# Pairing a minibinder with a strand of a bacterial deaminase

An exposed β-strand poses an awkward chemical problem. Water already satisfies its backbone, so a partner has to replace those hydrogen bonds while fitting around a mixture of greasy and charged side chains. Here the strand belonged to a bacterial reactive intermediate/imine deaminase, and the partner was a 77-residue minibinder. The structures and binding effects, however plausible, were all computed and not measured.

Target: MVRSRKLEVIQMAIKWVKEEISTTGAPQNTGPYSQGILVGNLIYTSGEGPLDPVTGEIVEGTIEEQTRLVFRNLEAILNAAGASLHDVVKVTAHLEDINDFERFNSVYKELFPGPVRPVRTTVGSQLTVRVEVDVVAVIPEG

Starting binder: MARLRPRRVRVEVTLDAEDKLNVTILANRLTESDVELYLDDDVLTVEFPGGSVTFDVSGLPPDGSSSRRSEVVLPPR

The predicted pose of the binder on its target:
Amino acid sequence: MVRSRKLEVIQMAIKWVKEEISTTGAPQNTGPYSQGILVGNLIYTSGEGPLDPVTGEIVEGTIEEQTRLVFRNLEAILNAAGASLHDVVKVTAHLEDINDFERFNSVYKELFPGPVRPVRTTVGSQLTVRVEVDVVAVIPEG
Amino acid sequence: MARLRPRRVRVEVTLDAEDKLNVTILANRLTESDVELYLDDDVLTVEFPGGSVTFDVSGLPPDGSSSRRSEVVLPPR
Repeated sequence: MVRSRKLEVIQMAIKWVKEEISTTGAPQNTGPYSQGILVGNLIYTSGEGPLDPVTGEIVEGTIEEQTRLVFRNLEAILNAAGASLHDVVKVTAHLEDINDFERFNSVYKELFPGPVRPVRTTVGSQLTVRVEVDVVAVIPEG
Repeated sequence: MARLRPRRVRVEVTLDAEDKLNVTILANRLTESDVELYLDDDVLTVEFPGGSVTFDVSGLPPDGSSSRRSEVVLPPR
């Protein structure tokens, strides 16, 4: 039997699903949330602090050292989904002491050198750590 | 040039009264330009990075009341 159909009679749709991103390269969550979520090509991360990814303990140091660790933890989550900091489109940063803003920003500028930087909100917040950040990233189409 | 690859792809195929095949693909890391569709006789092939599925569509009712379904889970690279 031969049943020939032209492509104009075939319709296709892709529907996205909510997919968890989980990696041992970032600290394990201590509460009821995911490290990251993938939907389509969008990645949303949890808030990450300056925690050792193996022990989950806060790593003491300067705000600069802690900021670098936060972004290393975020990038581990992004890497698990095939992205990197280069792919970040939105950053939400929480500082326990807003007077750390310029020191946080000095590291941030190195990590996001441009030319197209993510949108950003930075706020002062009561936290158990000095810095906590979440990001949204977009995996580019191939 | 690395191409994004889906990890879980579910495909559903129905046939409507105008003899159109409706292919719904549930997947992340996949866009329409990544997918190739081939229909040869009554065999539909859906190709995507890392895999493919095929369907015999000859038994589908032309009212969309039933479907063919398949799922592929791709291993990590």

At the outset, the binder's second strand paired with the target from Val9 to Lys15, and the following loop lay against the target's Val17, Glu19 and Leu38 to Gly40. Each candidate was made from the working design, the best so far, and compared with it.

## The paired strand and its flanks

The first candidate had tyrosine in place of the binder's Asn22, which grazed the target's Gln11, and serine in place of Val23, whose backbone paired with Gln11 and Ala13. In a word, the prediction was worse. Tyr22 rested on the target's Ile10 and Gln11, and Ser23 stayed paired, but the binder's Leu21 lost its hold on Val9 and Ile10. That end of the pairing may have been disturbed by either replacement.

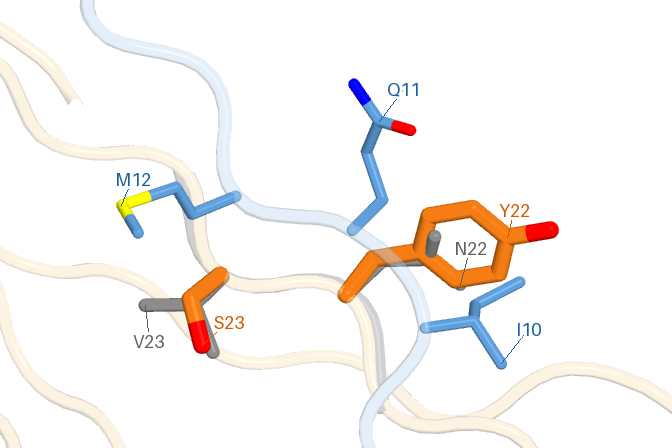
Tyrosine at 22 and serine at 23 by the target's Ile10, Gln11 and Met12; close-ups show old side chains gray, new ones orange and target residues blue. These views use one predicted model apiece and draw its polar contacts as dashes; a bond that most other predictions lack is treated as absent in the text.

Next came asparagine in place of Asp19, valine in place of Ile25, phenylalanine in place of Leu26 and leucine in place of Glu32. On the target, Asp19 had formed a salt bridge with Arg5, Leu26 had touched Val17, and the other two had met Met12 and Ile14. This variant was expected to bind as well as the working design. The bridge disappeared, Val25 no longer reached Ile14 and Phe26 leaned on Lys15, but Leu32 kept both contacts and the backbone pairing held, perhaps explaining the tolerance.

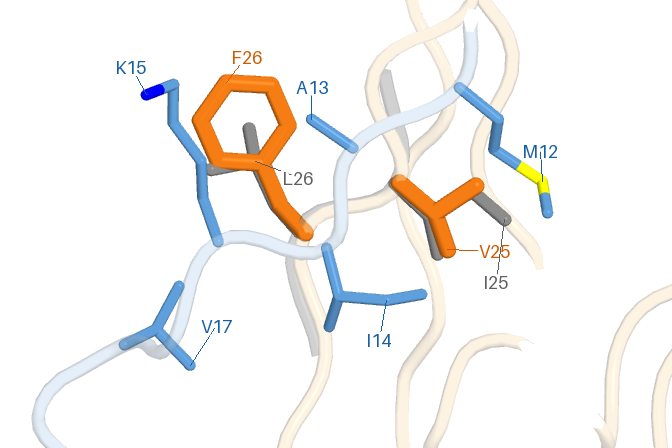
Valine at 25 and phenylalanine at 26 along the target's Met12 to Lys15 and Val17.

Isoleucine in place of the binder's Arg5, a loop residue without a steady target contact, produced tighter predicted binding and was carried forward. Ile5 settled against the target's Glu19, Ile21 and Ala81, and its backbone hydrogen-bonded to Ala80. A compact hydrocarbon probably suited this largely nonpolar patch better than a long, charged side chain.

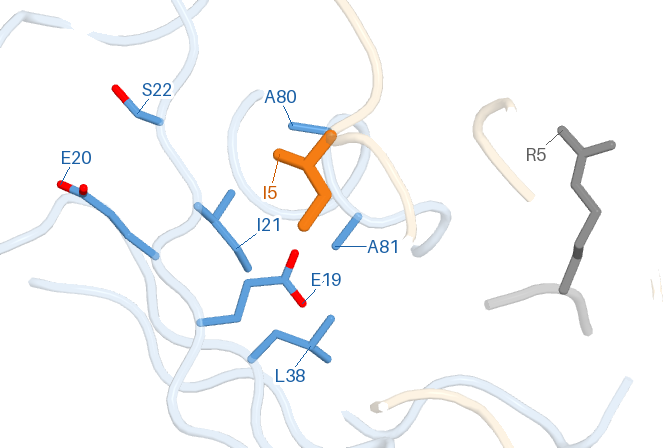
Isoleucine at 5 near the target's Glu19, Ile21, Ala80 and Ala81, with the old binder laid onto the new pose.

With glutamate in place of Leu39, which lay against the target's Ile10 from the binder's third strand, the modelled partners associated as readily as before. Glu39 hydrogen-bonded to the backbone of the target's Arg5, apparently a fair trade for the hydrophobic contact. The leucine stayed.

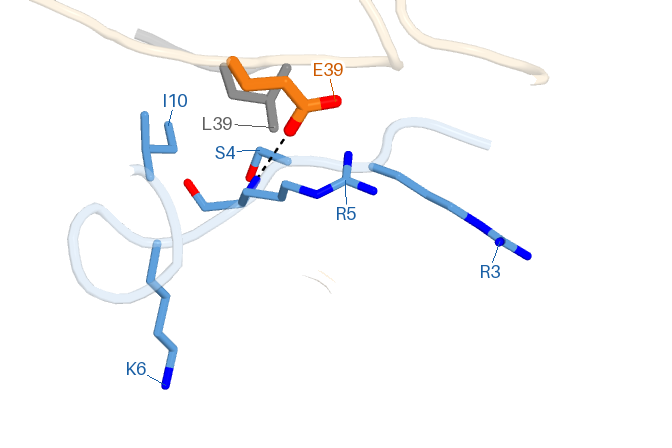
Glutamate at 39 near the target's Arg5 and Ile10.

## The loop after the strand and its neighbours

Arginine in place of Asn28 came with isoleucine in place of Leu39, the binder residue on the target's Ile10. Asn28 had hydrogen-bonded to the target's Glu19 and the backbone of Val17, Leu38 and Gly40. Predicted engagement fell sharply, and no reliable complex emerged. Since position 39 had tolerated glutamate, I suspected that arginine could not fit where the small amide had, though the replacements were not separated.

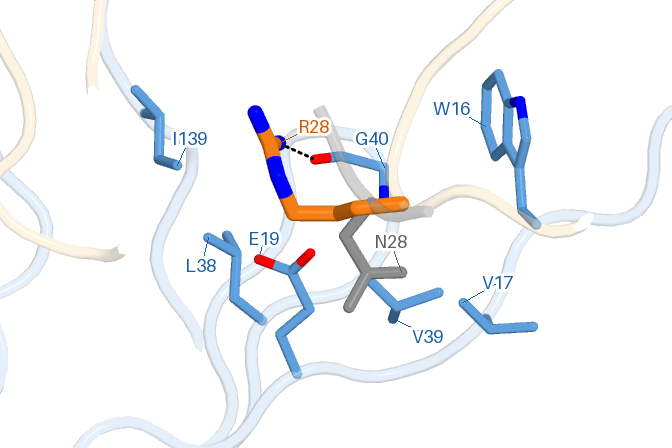
Arginine at 28 by the target's Val17, Glu19 and Leu38 to Gly40.

The next candidate put lysine in place of Ala2, glycine in place of Asp19, glutamine in place of Ala27 and lysine in place of Glu32. On the target, Ala2 had brushed Thr23 and Gly25, Asp19 had bridged to Arg5, Ala27 had paired with Lys15, and Glu32 had touched Met12 and Ile14. The computed verdict was worse. Lys32 gained a hydrogen bond to the Met12 backbone, but the binder's Arg29 lost its bond to Gly40 and Leu30 left Ile14. The loop seemed less well seated, with no single replacement clearly responsible.

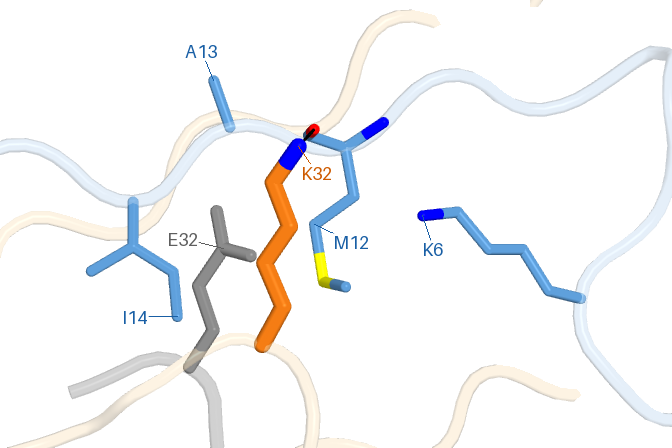
Lysine at 32 beside the target's Met12, Ala13 and Ile14.

Another had valine in place of Asp19, isoleucine in place of Leu21, tyrosine in place of Ile25 and tryptophan in place of Asn28. The old residues had supplied, respectively, the bridge to the target's Arg5, pairing with Val9 and Gln11, packing against Met12 and Ile14, and the hydrogen bonds around Gly40. This variant was expected to bind far less tightly, and its placement was uncertain. Large rings at two enclosed positions may have caused crowding.

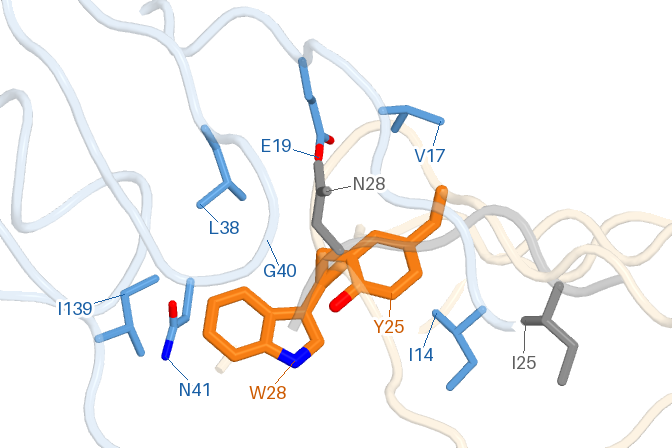
Tryptophan at 28 and tyrosine at 25 near the target's Ile14, Val17 and Leu38, with the variant laid onto the earlier design's pose.

## The first and third strands and nearby loops

Glutamate in place of the binder's Asp16, which only skimmed the target's Gln11, produced equivalent predicted binding and was not kept. Glu16 found no lasting partner, as might be expected of a peripheral residue.

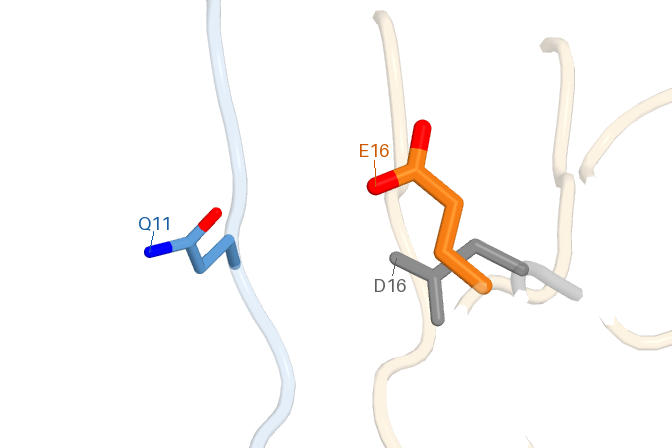
Glutamate at 16 and the target's Gln11.

With leucine in place of the binder's Val35, which touched the target's Met12, association was predicted to be as ready as in the working design. Leu35 also reached Ile14, but the binder's Ile25, Leu30 and Glu32 all lost contact with that residue. The extra bulk seemed merely to displace its neighbours, and valine remained.

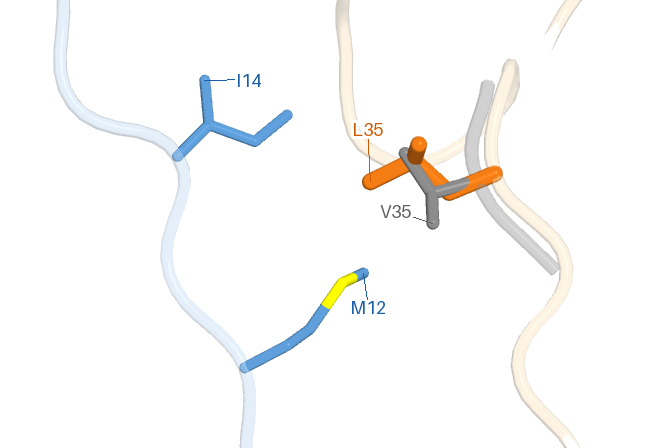
Leucine at 35 with the target's Met12 and Ile14.

Phenylalanine in place of Asp19, the partner of the target's Arg5, was combined with methionine in place of Leu37, which sat on the target's Met12. Computed engagement was comparable, and the working design stood. Phe19 only grazed Val9, while Met37 spanned Ile10 and Met12, plausibly doing much the same hydrophobic job as leucine.

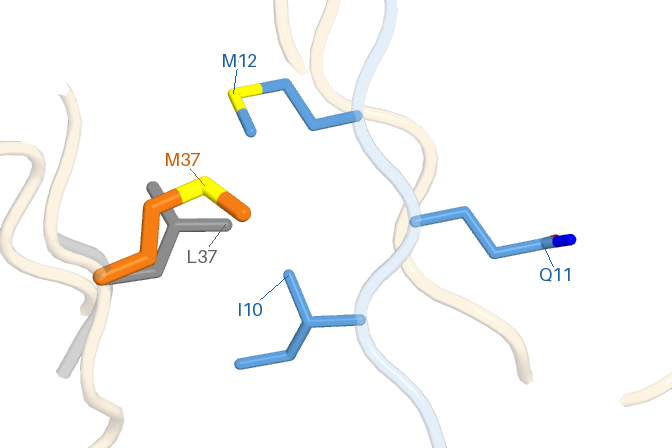
Methionine at 37 by the target's Ile10, Gln11 and Met12.

## The N-terminal loop and the strand's exit

The binder then received glutamate in place of Arg3, which brushed the target's Ala80, and arginine in place of Leu4, which rested against it. The prediction, in a word, was better, and both replacements were kept. Arg4 lay along Ala80 and Gly82 and hydrogen-bonded to the backbone of Asn79, while the binder's Asp19 lost its salt bridge. Arginine may suit this helix end, where carbonyls are exposed, but its contribution was not separated from that of Glu3.

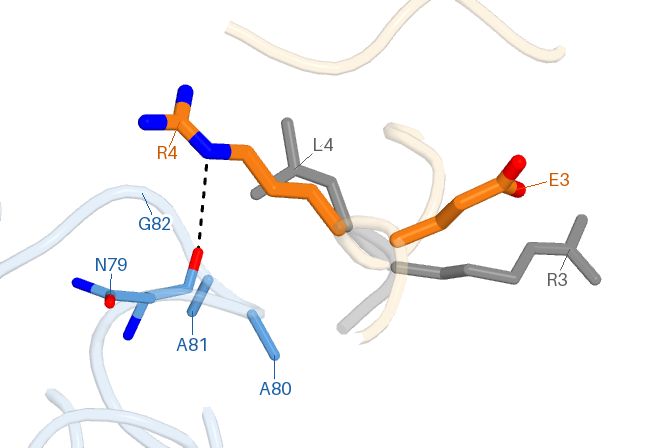
Arginine at 4 and glutamate at 3 by the target's Asn79 to Gly82.

The following candidate had arginine in place of Met1, aspartate in place of Thr24, serine in place of Asn28 and phenylalanine in place of Leu37. These had touched, respectively, the target's Asn79, Lys15, the pocket around Gly40, and Ile10 with Met12. It was expected to bind much less tightly than the working design. Asp24 gained a salt bridge with Lys15, but Ser28 could not reach Leu38, and the binder's Arg4 lost its bond to Asn79. The shorter residue at 28 was a plausible cause, though not an isolated one.

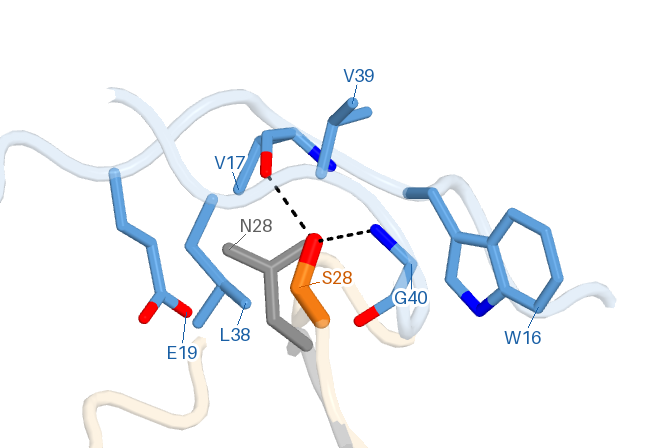
Serine at 28 among the target's Val17, Glu19 and Leu38 to Gly40.

Serine in place of Asn28 was also tried with arginine in place of Ala2, valine in place of Asn22 and valine in place of Ile25. Asn28 had occupied its pocket, Ala2 and Asn22 had grazed the target's Thr23 and Gln11, and Ile25 had covered Met12 and Ile14. The combination produced far looser predicted binding. Ser28 still bonded to Val17 and Gly40 but missed Leu38 and Glu19, and the binder's Leu30 and Glu32 left Ile14. This strengthened my suspicion that asparagine's reach mattered.

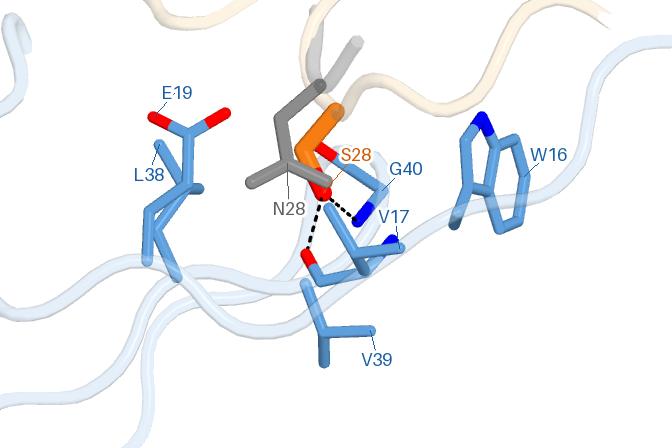
Serine at 28 facing the target's Val17, Glu19, Leu38 and Gly40.

## Along the paired strand and around it

Valine in place of Thr24 and aspartate in place of Leu26 changed the binder residues lying on the target's Lys15 and Val17. With them came arginine in place of both Leu15 and Gly51, neither in steady contact with the target. The modelled partners associated more readily, and this became the working design. Val24 and Asp26 kept the same neighbours, the arginines found none, and the binder's Arg4 lost its bond to Asn79. The contacts did not explain the gain.

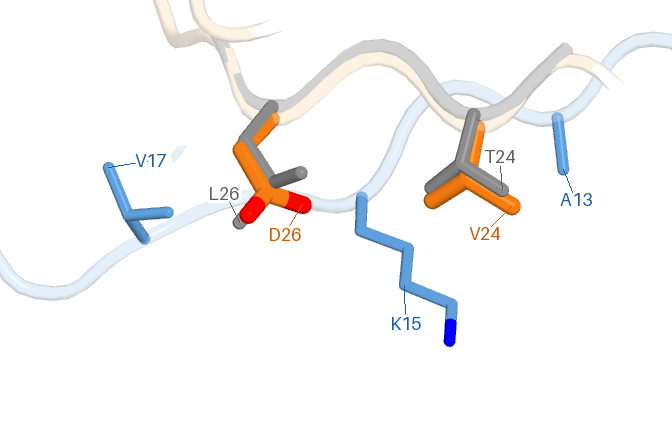
Aspartate at 26 and valine at 24 near the target's Ala13, Lys15 and Val17.

Alanine in place of the binder's Asp19, by now without a lasting partner, left predicted engagement comparable and was not retained. Alanine made no steady contact either, so the position seemed to contribute little.

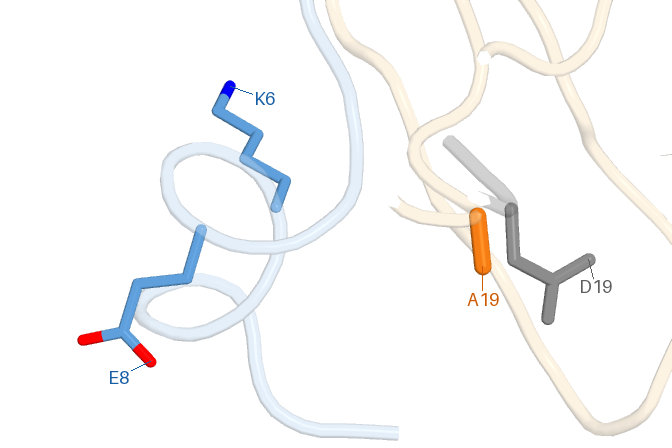
Alanine at 19 with the target's Lys6 and Glu8.

Threonine in place of Glu3, which skimmed the target's Gly82, accompanied tryptophan in place of Val23, paired with the target's Gln11 and Ala13. The computed result was far worse, with no dependable binding geometry. An indole in mid-strand may have obstructed pairing, although the threonine could not be excluded.

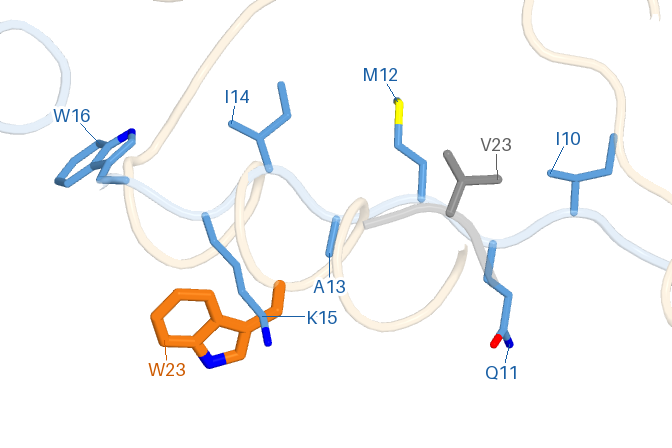
Tryptophan at 23 along the target's Ile10 to Trp16, with the variant laid onto the earlier design's pose.

Arginine in place of Ile25 and phenylalanine in place of Glu32 changed two binder residues covering the target's Met12 and Ile14. This variant was expected to bind much more weakly, and it could not be placed with confidence. A charge on this greasy patch, crowding by the ring, or both could have been responsible.

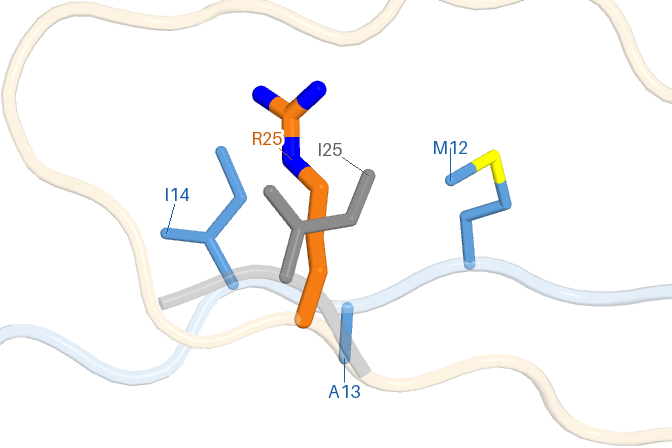
Arginine at 25 by the target's Met12, Ala13 and Ile14.

Proline in place of Leu21, paired with the target's Val9 and Gln11, and alanine in place of Thr31, which brushed the target's Ile14, produced equivalent predicted binding. Lacking an amide hydrogen, Pro21 lost the bond to Val9, but it kept the one to Gln11 and leaned on Ile10, perhaps compensating. Neither replacement was kept.

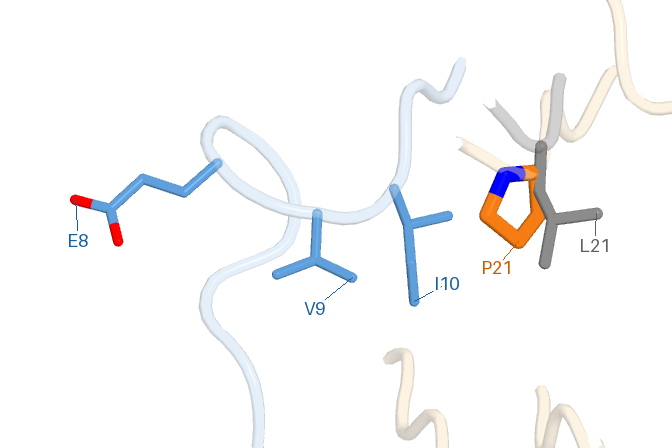
Proline at 21 beside the target's Glu8, Val9 and Ile10.

With methionine in place of the binder's Leu39, now only lightly touching the target's Ile10, modelled association was as ready as before. Met39 met Ile10 more fully, but this peripheral contact apparently counted for little, and leucine stayed.

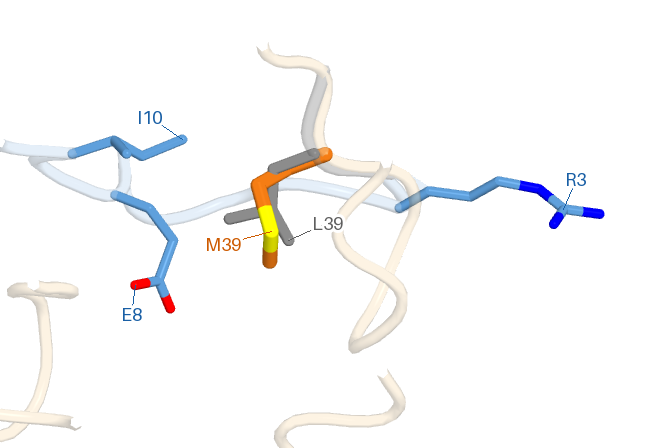
Methionine at 39 near the target's Arg3, Glu8 and Ile10.

## The whole interface

The best design carried Glu3, Arg4, Ile5, Arg15, Val24, Asp26 and Arg51. It was predicted to bind far better than the starting binder, with a confidently modelled interface.

Final binder: MAERIPRRVRVEVTRDAEDKLNVVIDANRLTESDVELYLDDDVLTVEFPGRSVTFDVSGLPPDGSSSRRSEVVLPPR

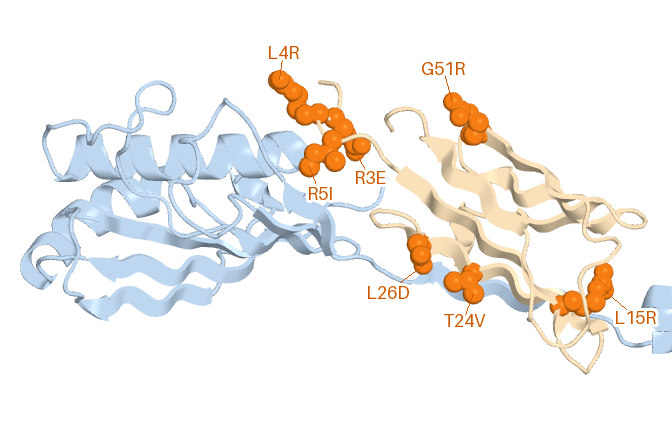
The final complex, with the target pale blue, the binder pale orange and side chains that differ from the start as orange spheres.

For this target, the predictions favored a binder whose residues 21, 23, 25 and 27 paired with the target's backbone from Val9 to Lys15. They favored valine at 23 and moderate aliphatic side chains at 25, 30, 35 and 37 over the target's Ile10, Met12 and Ile14. Asparagine looked best at 28, where its amide could reach the target's Glu19 and the backbone of Val17, Leu38 and Gly40. Every candidate lacking it fared far worse, though each carried other replacements.

The clearest single predicted gain was isoleucine at binder position 5, against the target's Ile21, Ala80 and Ala81, with Glu3 and Arg4 helping as a pair. Binder positions 16, 19 and 39 appeared permissive, and the salt bridge to the target's Arg5 dispensable. On the evidence of combined replacements, the predictions argued against large rings at 23 or 25, arginine at 25, and either enlarging or shortening Asn28.